# Fitting a Nanobody to a Charged Helical Surface

The target was RNA-directed DNA polymerase from Pentapetalae, possibly only one domain of it. The binder was a nanobody, which reaches its target mainly through three loops, CDR1 to CDR3. Residues are numbered sequentially along each chain shown.

Target sequence: MCTIRQLIVKLANKSRRSFQYVDKEELIIAHMDGGVDVFIKPPQGWPLSMSALKLVSLRSSDQNAKGISLSLLSKVEEAADSLDVDIRKSITDFVDGIEEILLEKMRADLH

Starting binder: QVQLVESGGGLVQAGGSLRLSCAASGRISSPRAMGWFRQAPGKEREFVAVVYKYTGNTDYAHSVKGRFTISRDNAKNTVYLQMNSLKPEDTAVYYCAVGTRPGRSDEYDYWGQGTQVTVSS

The site posed a problem of mixed charge. Its helices presented the acids Asp93, Asp96, Glu99, Glu100 and Glu104, but basic Arg107 sat among them, and Arg16 and Arg17 lay in a nearby loop. Nonpolar footholds such as Ile87 were few. A binder therefore had to satisfy the acids without crowding the arginines. All the structures below, and every gain, loss or tie, were calculated, not measured.

Each design below was compared with the template, meaning the best binder so far. The starting binder was the first template.

## 1. Arginine 104 to tyrosine

The mutation arginine 104 to tyrosine, in CDR3, behaved as a binder predicted to be equivalent to the template, which stayed unchanged. The binder's Arg104 had sat near the target's Arg107, two positive charges close together. Tyr104 instead packed against Glu104, and the binder's Pro102 gained contact with Glu99. However, Tyr52 lost its packing on Glu100 and Asn57 its packing on Glu104. Relief from like charge was probably offset by those losses.

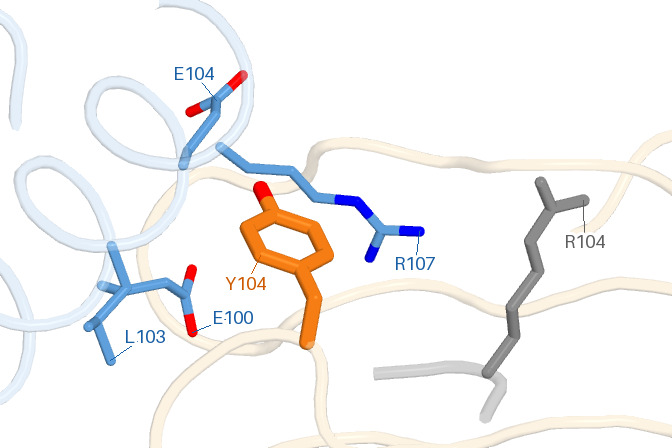
Arginine 104 to tyrosine, with the old side chain in gray, the new one in orange and target residues Glu100, Leu103, Glu104 and Arg107 in blue; the old binder is laid onto the new pose. In every panel, a dashed line is a polar contact in that particular model; the text goes by what most predictions agree on, which may be fewer bonds.

## 2. Tyrosine 52 to histidine with asparagine 57 to valine

With tyrosine 52 to histidine and asparagine 57 to valine, both in CDR2, predicted binding dropped steeply, and the template was kept. Tyr52 had packed on the target's Glu100, while Asn57 had packed on Glu104 and hydrogen-bonded to it. The model gave no trustworthy placement for the new side chains. Valine cannot make a side-chain hydrogen bond, which may have contributed, but the two mutations were not separated.

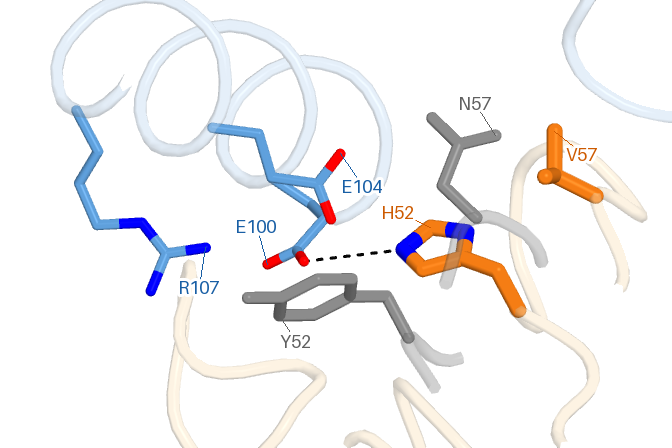
Tyrosine 52 to histidine and asparagine 57 to valine, near target residues Glu100, Glu104 and Arg107.

## 3. Lysine 53 to asparagine

After lysine 53 to asparagine, in CDR2, predicted affinity stood far below that of the template, which was retained. Lys53 had made only marginal contact with the target's Glu100, and the position of Asn53 could not be modelled reliably. Asparagine is neutral, so the binder probably lost a favorable positive charge near an acidic surface. So slight a contact does not fully explain so large a fall.

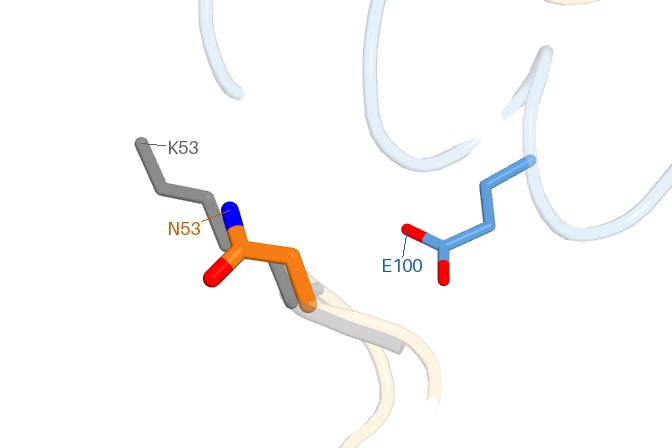
Lysine 53 to asparagine, near target residue Glu100.

## 4. Tyrosine 52 to arginine with serine 105 to aspartate

The pair tyrosine 52 to arginine, in CDR2, and serine 105 to aspartate, in CDR3, behaved as a binder predicted to match the template, so neither mutation was carried forward. Arg52 still packed on the target's Glu100 and added a salt bridge to Glu104, but it also came near Arg107. Asp105 formed a salt bridge with Arg107, where Ser105 had made only a glancing contact. Asn57 lost its packing on Glu104. The new attractions were probably balanced by that loss and by the like charge.

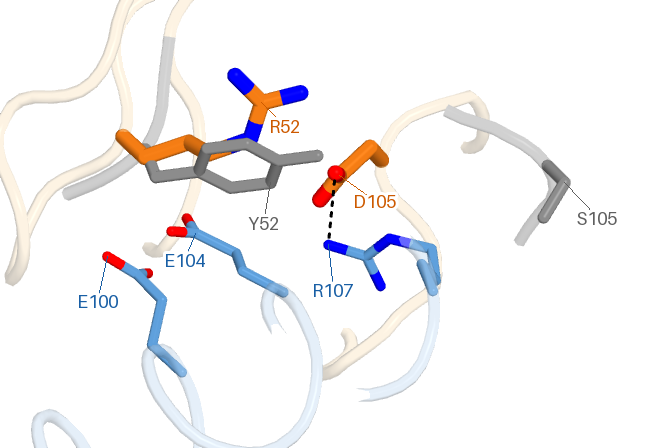
Tyrosine 52 to arginine and serine 105 to aspartate, near target residues Glu100, Glu104 and Arg107.

## 5. Serine 105 to tyrosine

With serine 105 to tyrosine, in CDR3, predicted binding dropped plainly, and the template stayed as it was. Ser105 had lightly brushed the target's Arg107. No dependable contacts could be assigned to Tyr105. Its much larger aromatic ring may have been hard to accommodate where a small side chain had sat.

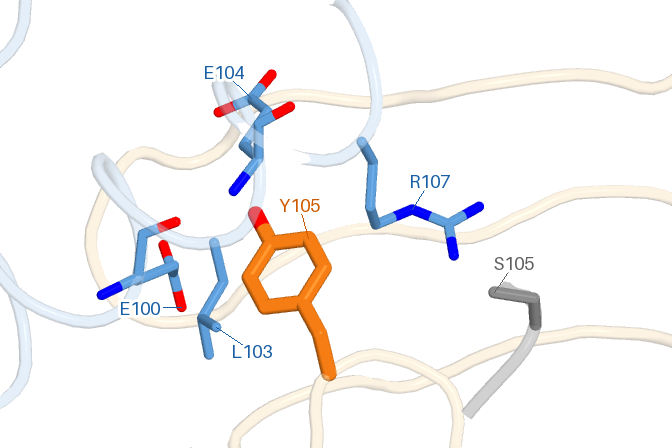
Serine 105 to tyrosine, near target residues Glu100, Leu103, Glu104 and Arg107, with the variant laid onto the earlier design's pose.

## 6. Tyrosine 54 to methionine with serine 105 to glutamate

After tyrosine 54 to methionine, in CDR2, and serine 105 to glutamate, in CDR3, predicted affinity stood far below that of the template, which remained in use. Tyr54 had been the busiest residue of the interface: it packed on the target's Ile87, Asp93, Asp96, Gly97 and Glu100, hydrogen-bonded to Asp93 and Asp96, and made a backbone hydrogen bond to Glu100. Neither new side chain had a reliable modelled position. Methionine lacks tyrosine's hydroxyl and ring, a likely handicap, though this pair could not isolate it from glutamate 105.

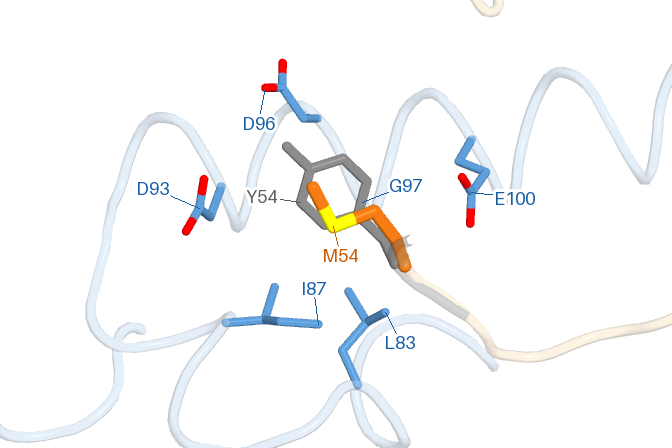
Tyrosine 54 to methionine, near target residues Leu83, Ile87, Asp93, Asp96, Gly97 and Glu100.

## 7. Lysine 53 to phenylalanine

The mutation lysine 53 to phenylalanine, in CDR2, behaved as a compromised binder in the predictions, by a plain margin, and was not kept. Lys53 had lain at the edge of contact with the target's Glu100, and the modelled location of Phe53 was too uncertain to interpret. Like asparagine in design 3, phenylalanine has no positive charge to offer the acid, which may be what the two setbacks share.

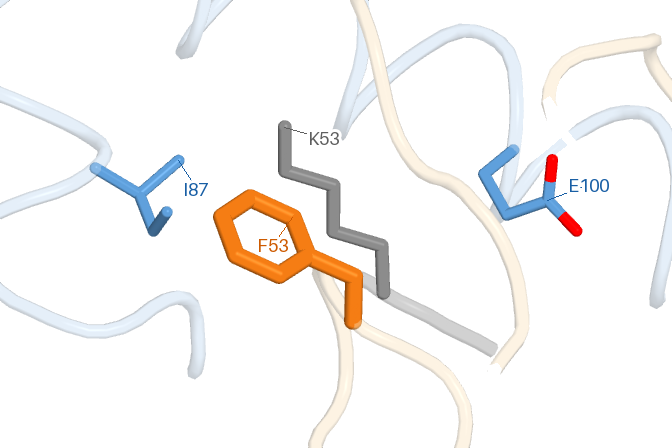
Lysine 53 to phenylalanine, near target residues Ile87 and Glu100.

## 8. Threonine 55 to arginine

With threonine 55 to arginine, in CDR2, predicted binding dropped sharply, and the template was unchanged. Thr55 had packed on the target's Glu100 and Ile101 and had hydrogen-bonded to Glu100 through both its side chain and its backbone. The model could not place Arg55 with confidence. Arginine's positive charge should suit Glu100, so its greater bulk is the likelier difficulty at this close-packed position.

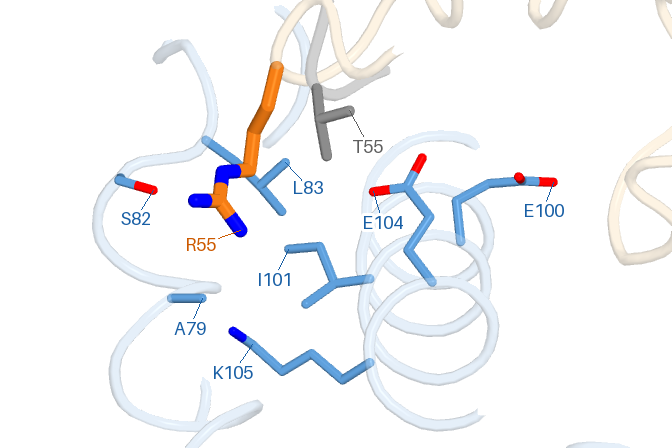
Threonine 55 to arginine, near target residues Ala79, Ser82, Leu83, Glu100, Ile101, Glu104 and Lys105.

## 9. Arginine 32 to glutamate with lysine 53 to glycine

After arginine 32 to glutamate, in CDR1, and lysine 53 to glycine, in CDR2, predicted affinity stood plainly below that of the template, which was kept. Arg32 had formed salt bridges with the target's Asp96 and Glu99, despite lying near Arg16 and Arg17. The new contacts were not resolved. Both mutations removed positive charge facing an acidic surface, a probable cause, but their shares remain unknown.

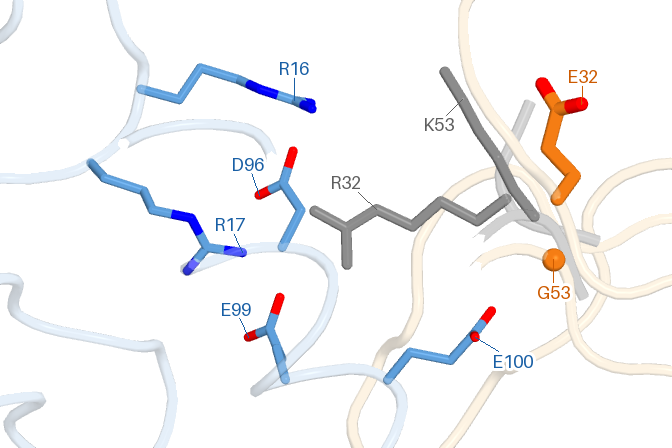
Arginine 32 to glutamate and lysine 53 to glycine, near target residues Arg16, Arg17, Asp96, Glu99 and Glu100.

## 10. Tyrosine 52 to arginine with glycine 103 to serine

The pair tyrosine 52 to arginine, in CDR2, and glycine 103 to serine, in CDR3, behaved as a binder predicted to be plainly improved, and both mutations entered the template. Tyr52 had packed on the target's Glu100; Arg52 packed on Glu100 and Glu104, though near Arg107. Gly103 had barely met Arg107, whereas Ser103 made a backbone hydrogen bond to it. Elsewhere, Thr55 gained a hydrogen bond to Glu104 and Pro102 packed on Glu99. The wider set of contacts probably helped, but credit cannot be divided between the two.

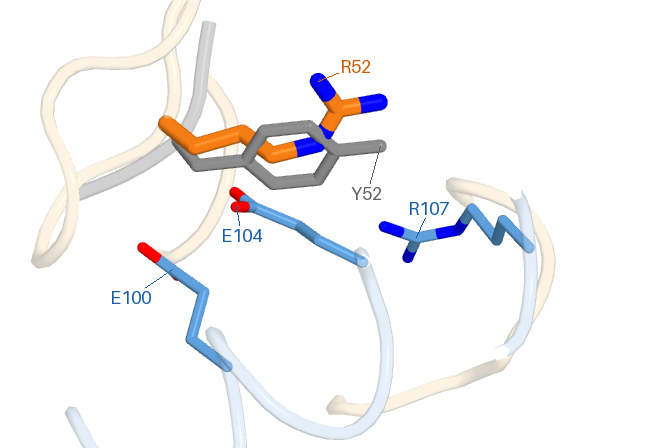
Tyrosine 52 to arginine, near target residues Glu100, Glu104 and Arg107.

## 11. Serine 105 to asparagine

With serine 105 to asparagine, in CDR3, predicted binding rose plainly, and Asn105 joined the template. Ser105 had only grazed the target's Arg107, and Asn105 held no lasting contact with the target at all. The contacts therefore do not explain the gain.

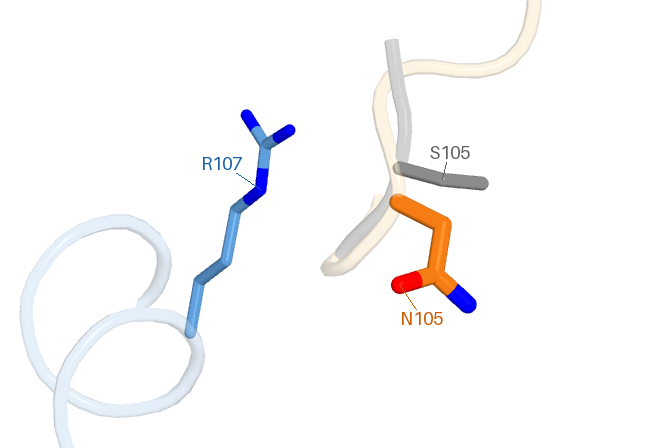
Serine 105 to asparagine, near target residue Arg107.

## 12. Proline 102 to arginine

After proline 102 to arginine, in CDR3, predicted affinity stood far below that of the template, which was retained. Pro102 had packed on the target's Glu99. Arginine could in principle attract that acid, yet its modelled position was unreliable. Swapping a compact nonpolar residue for a long charged one may have cost more than the attraction could return.

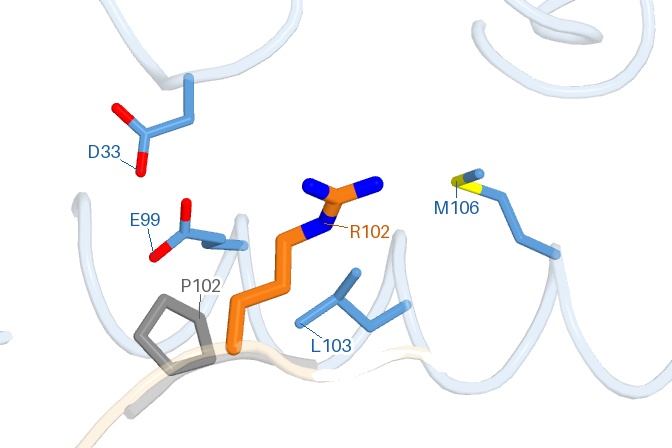
Proline 102 to arginine, near target residues Asp33, Glu99, Leu103 and Met106.

## 13. Asparagine 57 to histidine

The mutation asparagine 57 to histidine, in CDR2, behaved as a plainly compromised binder in the predictions and was dropped. His57 kept both the packing and the hydrogen bond that Asn57 had made with the target's Glu104. The changes came at Glu100: Arg32 and Arg52 gained salt bridges to it, but Arg52 lost its packing there, and Tyr54 and Thr55 lost their backbone hydrogen bonds. Those losses probably outweighed the added charge pairing.

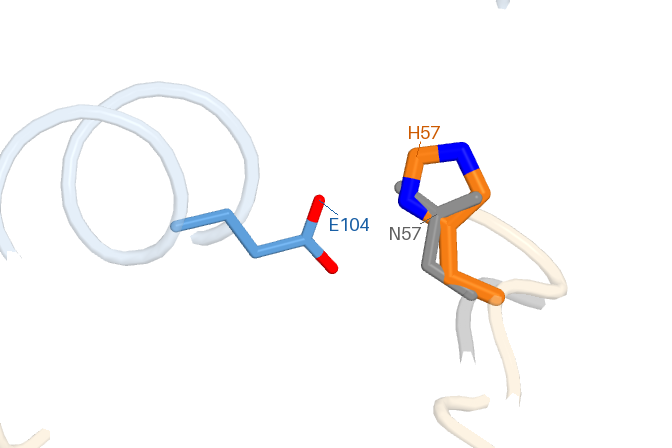
Asparagine 57 to histidine, near target residue Glu104.

## 14. Isoleucine 28 to threonine

With isoleucine 28 to threonine, in CDR1, predicted binding rose plainly, and Thr28 was carried forward. Neither side chain made steady contact with the target, so the interface offers no explanation. Threonine is more polar than isoleucine, but whether that mattered is unclear.

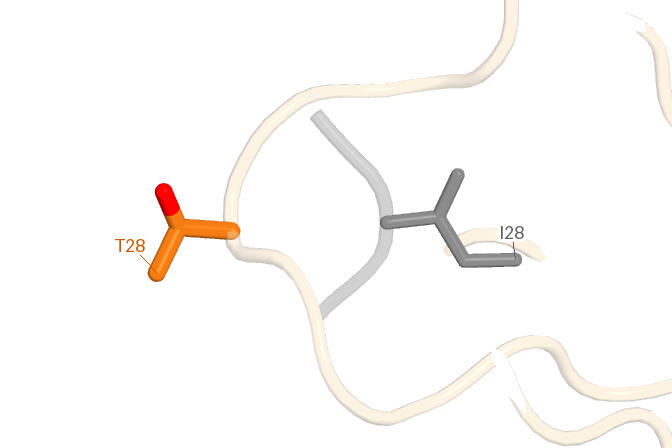
Isoleucine 28 to threonine, with the old binder laid onto the new pose and no target residue close enough to be drawn.

## 15. Tyrosine 54 to leucine

After tyrosine 54 to leucine, in CDR2, predicted affinity stood far below that of the template, which stayed in place. Tyr54 still packed across the target's Ile87, Asp93, Asp96, Gly97 and Glu100, with hydrogen bonds to Asp96 and, through its backbone, Glu100. Leu54 had no dependable modelled placement. Leucine is nonpolar but has neither a ring nor a hydroxyl, so greasiness alone was probably not enough here.

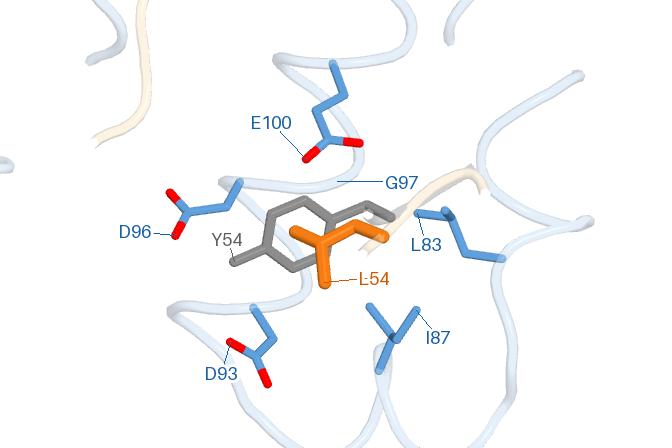
Tyrosine 54 to leucine, near target residues Leu83, Ile87, Asp93, Asp96, Gly97 and Glu100.

## 16. Glycine 99 to isoleucine with arginine 104 to valine

The pair glycine 99 to isoleucine and arginine 104 to valine, both in CDR3, behaved as a binder predicted to be plainly improved, and both were adopted. Position 99 made no steady contact before or after. Arg104 had packed on the target's Met106 and Arg107; Val104 kept the Met106 packing and the backbone hydrogen bond to Arg107. Arg32 gained a hydrogen bond to the backbone of Asp96, and Pro102 shifted its packing from Glu99 to Leu103. Arg52 lost packing on Glu104, as did Thr55 on Ile101. Nonpolar valine probably suited Met106 while removing a positive charge beside Arg107, but isoleucine 99 was not tested apart.

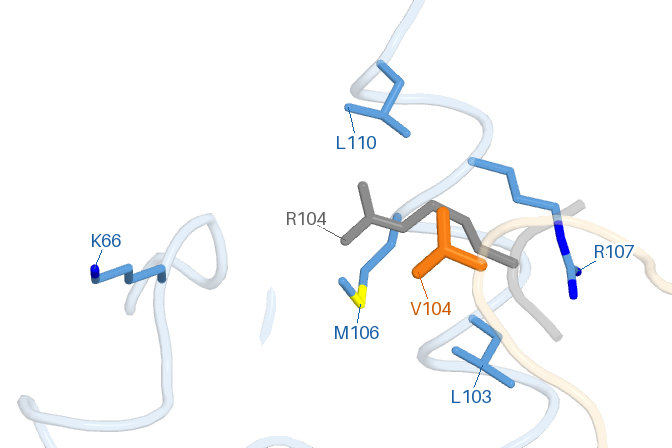
Arginine 104 to valine, near target residues Lys66, Leu103, Met106, Arg107 and Leu110.

## The final binder

The last template was the best design overall, with predicted binding far above that of the starting binder. It carried threonine 28, arginine 52, isoleucine 99, serine 103, valine 104 and asparagine 105.

Final binder: QVQLVESGGGLVQAGGSLRLSCAASGRTSSPRAMGWFRQAPGKEREFVAVVRKYTGNTDYAHSVKGRFTISRDNAKNTVYLQMNSLKPEDTAVYYCAVITRPSVNDEYDYWGQGTQVTVSS

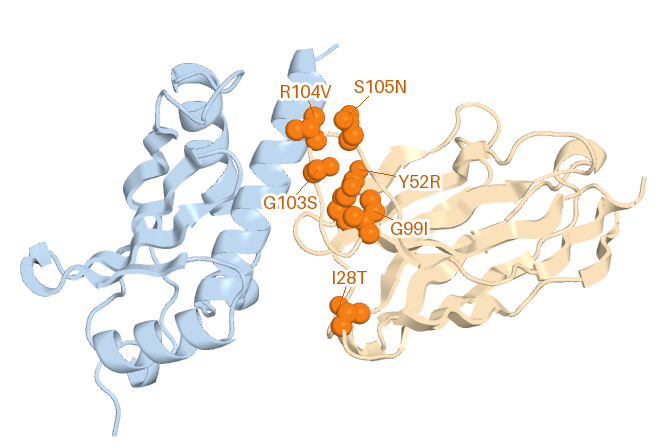
The whole final complex, with the target in pale blue, the binder in pale orange and the side chains that differ from the start as orange spheres.

## What this target wants from a binder

The predictions favored a CDR2 centered on Tyr54, whose ring and hydroxyl served a mostly acidic patch with one nonpolar foothold, Ile87. Leucine alone failed there by a wide margin. Beside it, they favored a small, hydrogen-bonding threonine at 55 and asparagine at 57, where even a histidine that kept the local contacts fared worse.

Positive charge was favored toward the acids. Lysine 53 outperformed both neutral single replacements, while the case for Arg32 rests on a paired change. Arginine 52 appeared in one tie and one gain, always with a partner, so its own value is unsettled.

Around the target's Arg107, Met106 and Leu103, the predictions favored compact CDR3 residues: proline at 102 over arginine and, less certainly because they arrived in pairs, serine at 103 and valine at 104. Position 105 favored asparagine over serine and disfavored tyrosine. The gains from asparagine 105 and threonine 28 remain unexplained by contacts.

The designs to avoid, on these predictions, were those that replaced Tyr54 with a plain nonpolar chain, forced bulk into position 55, or stripped positive charge from the side facing the acids.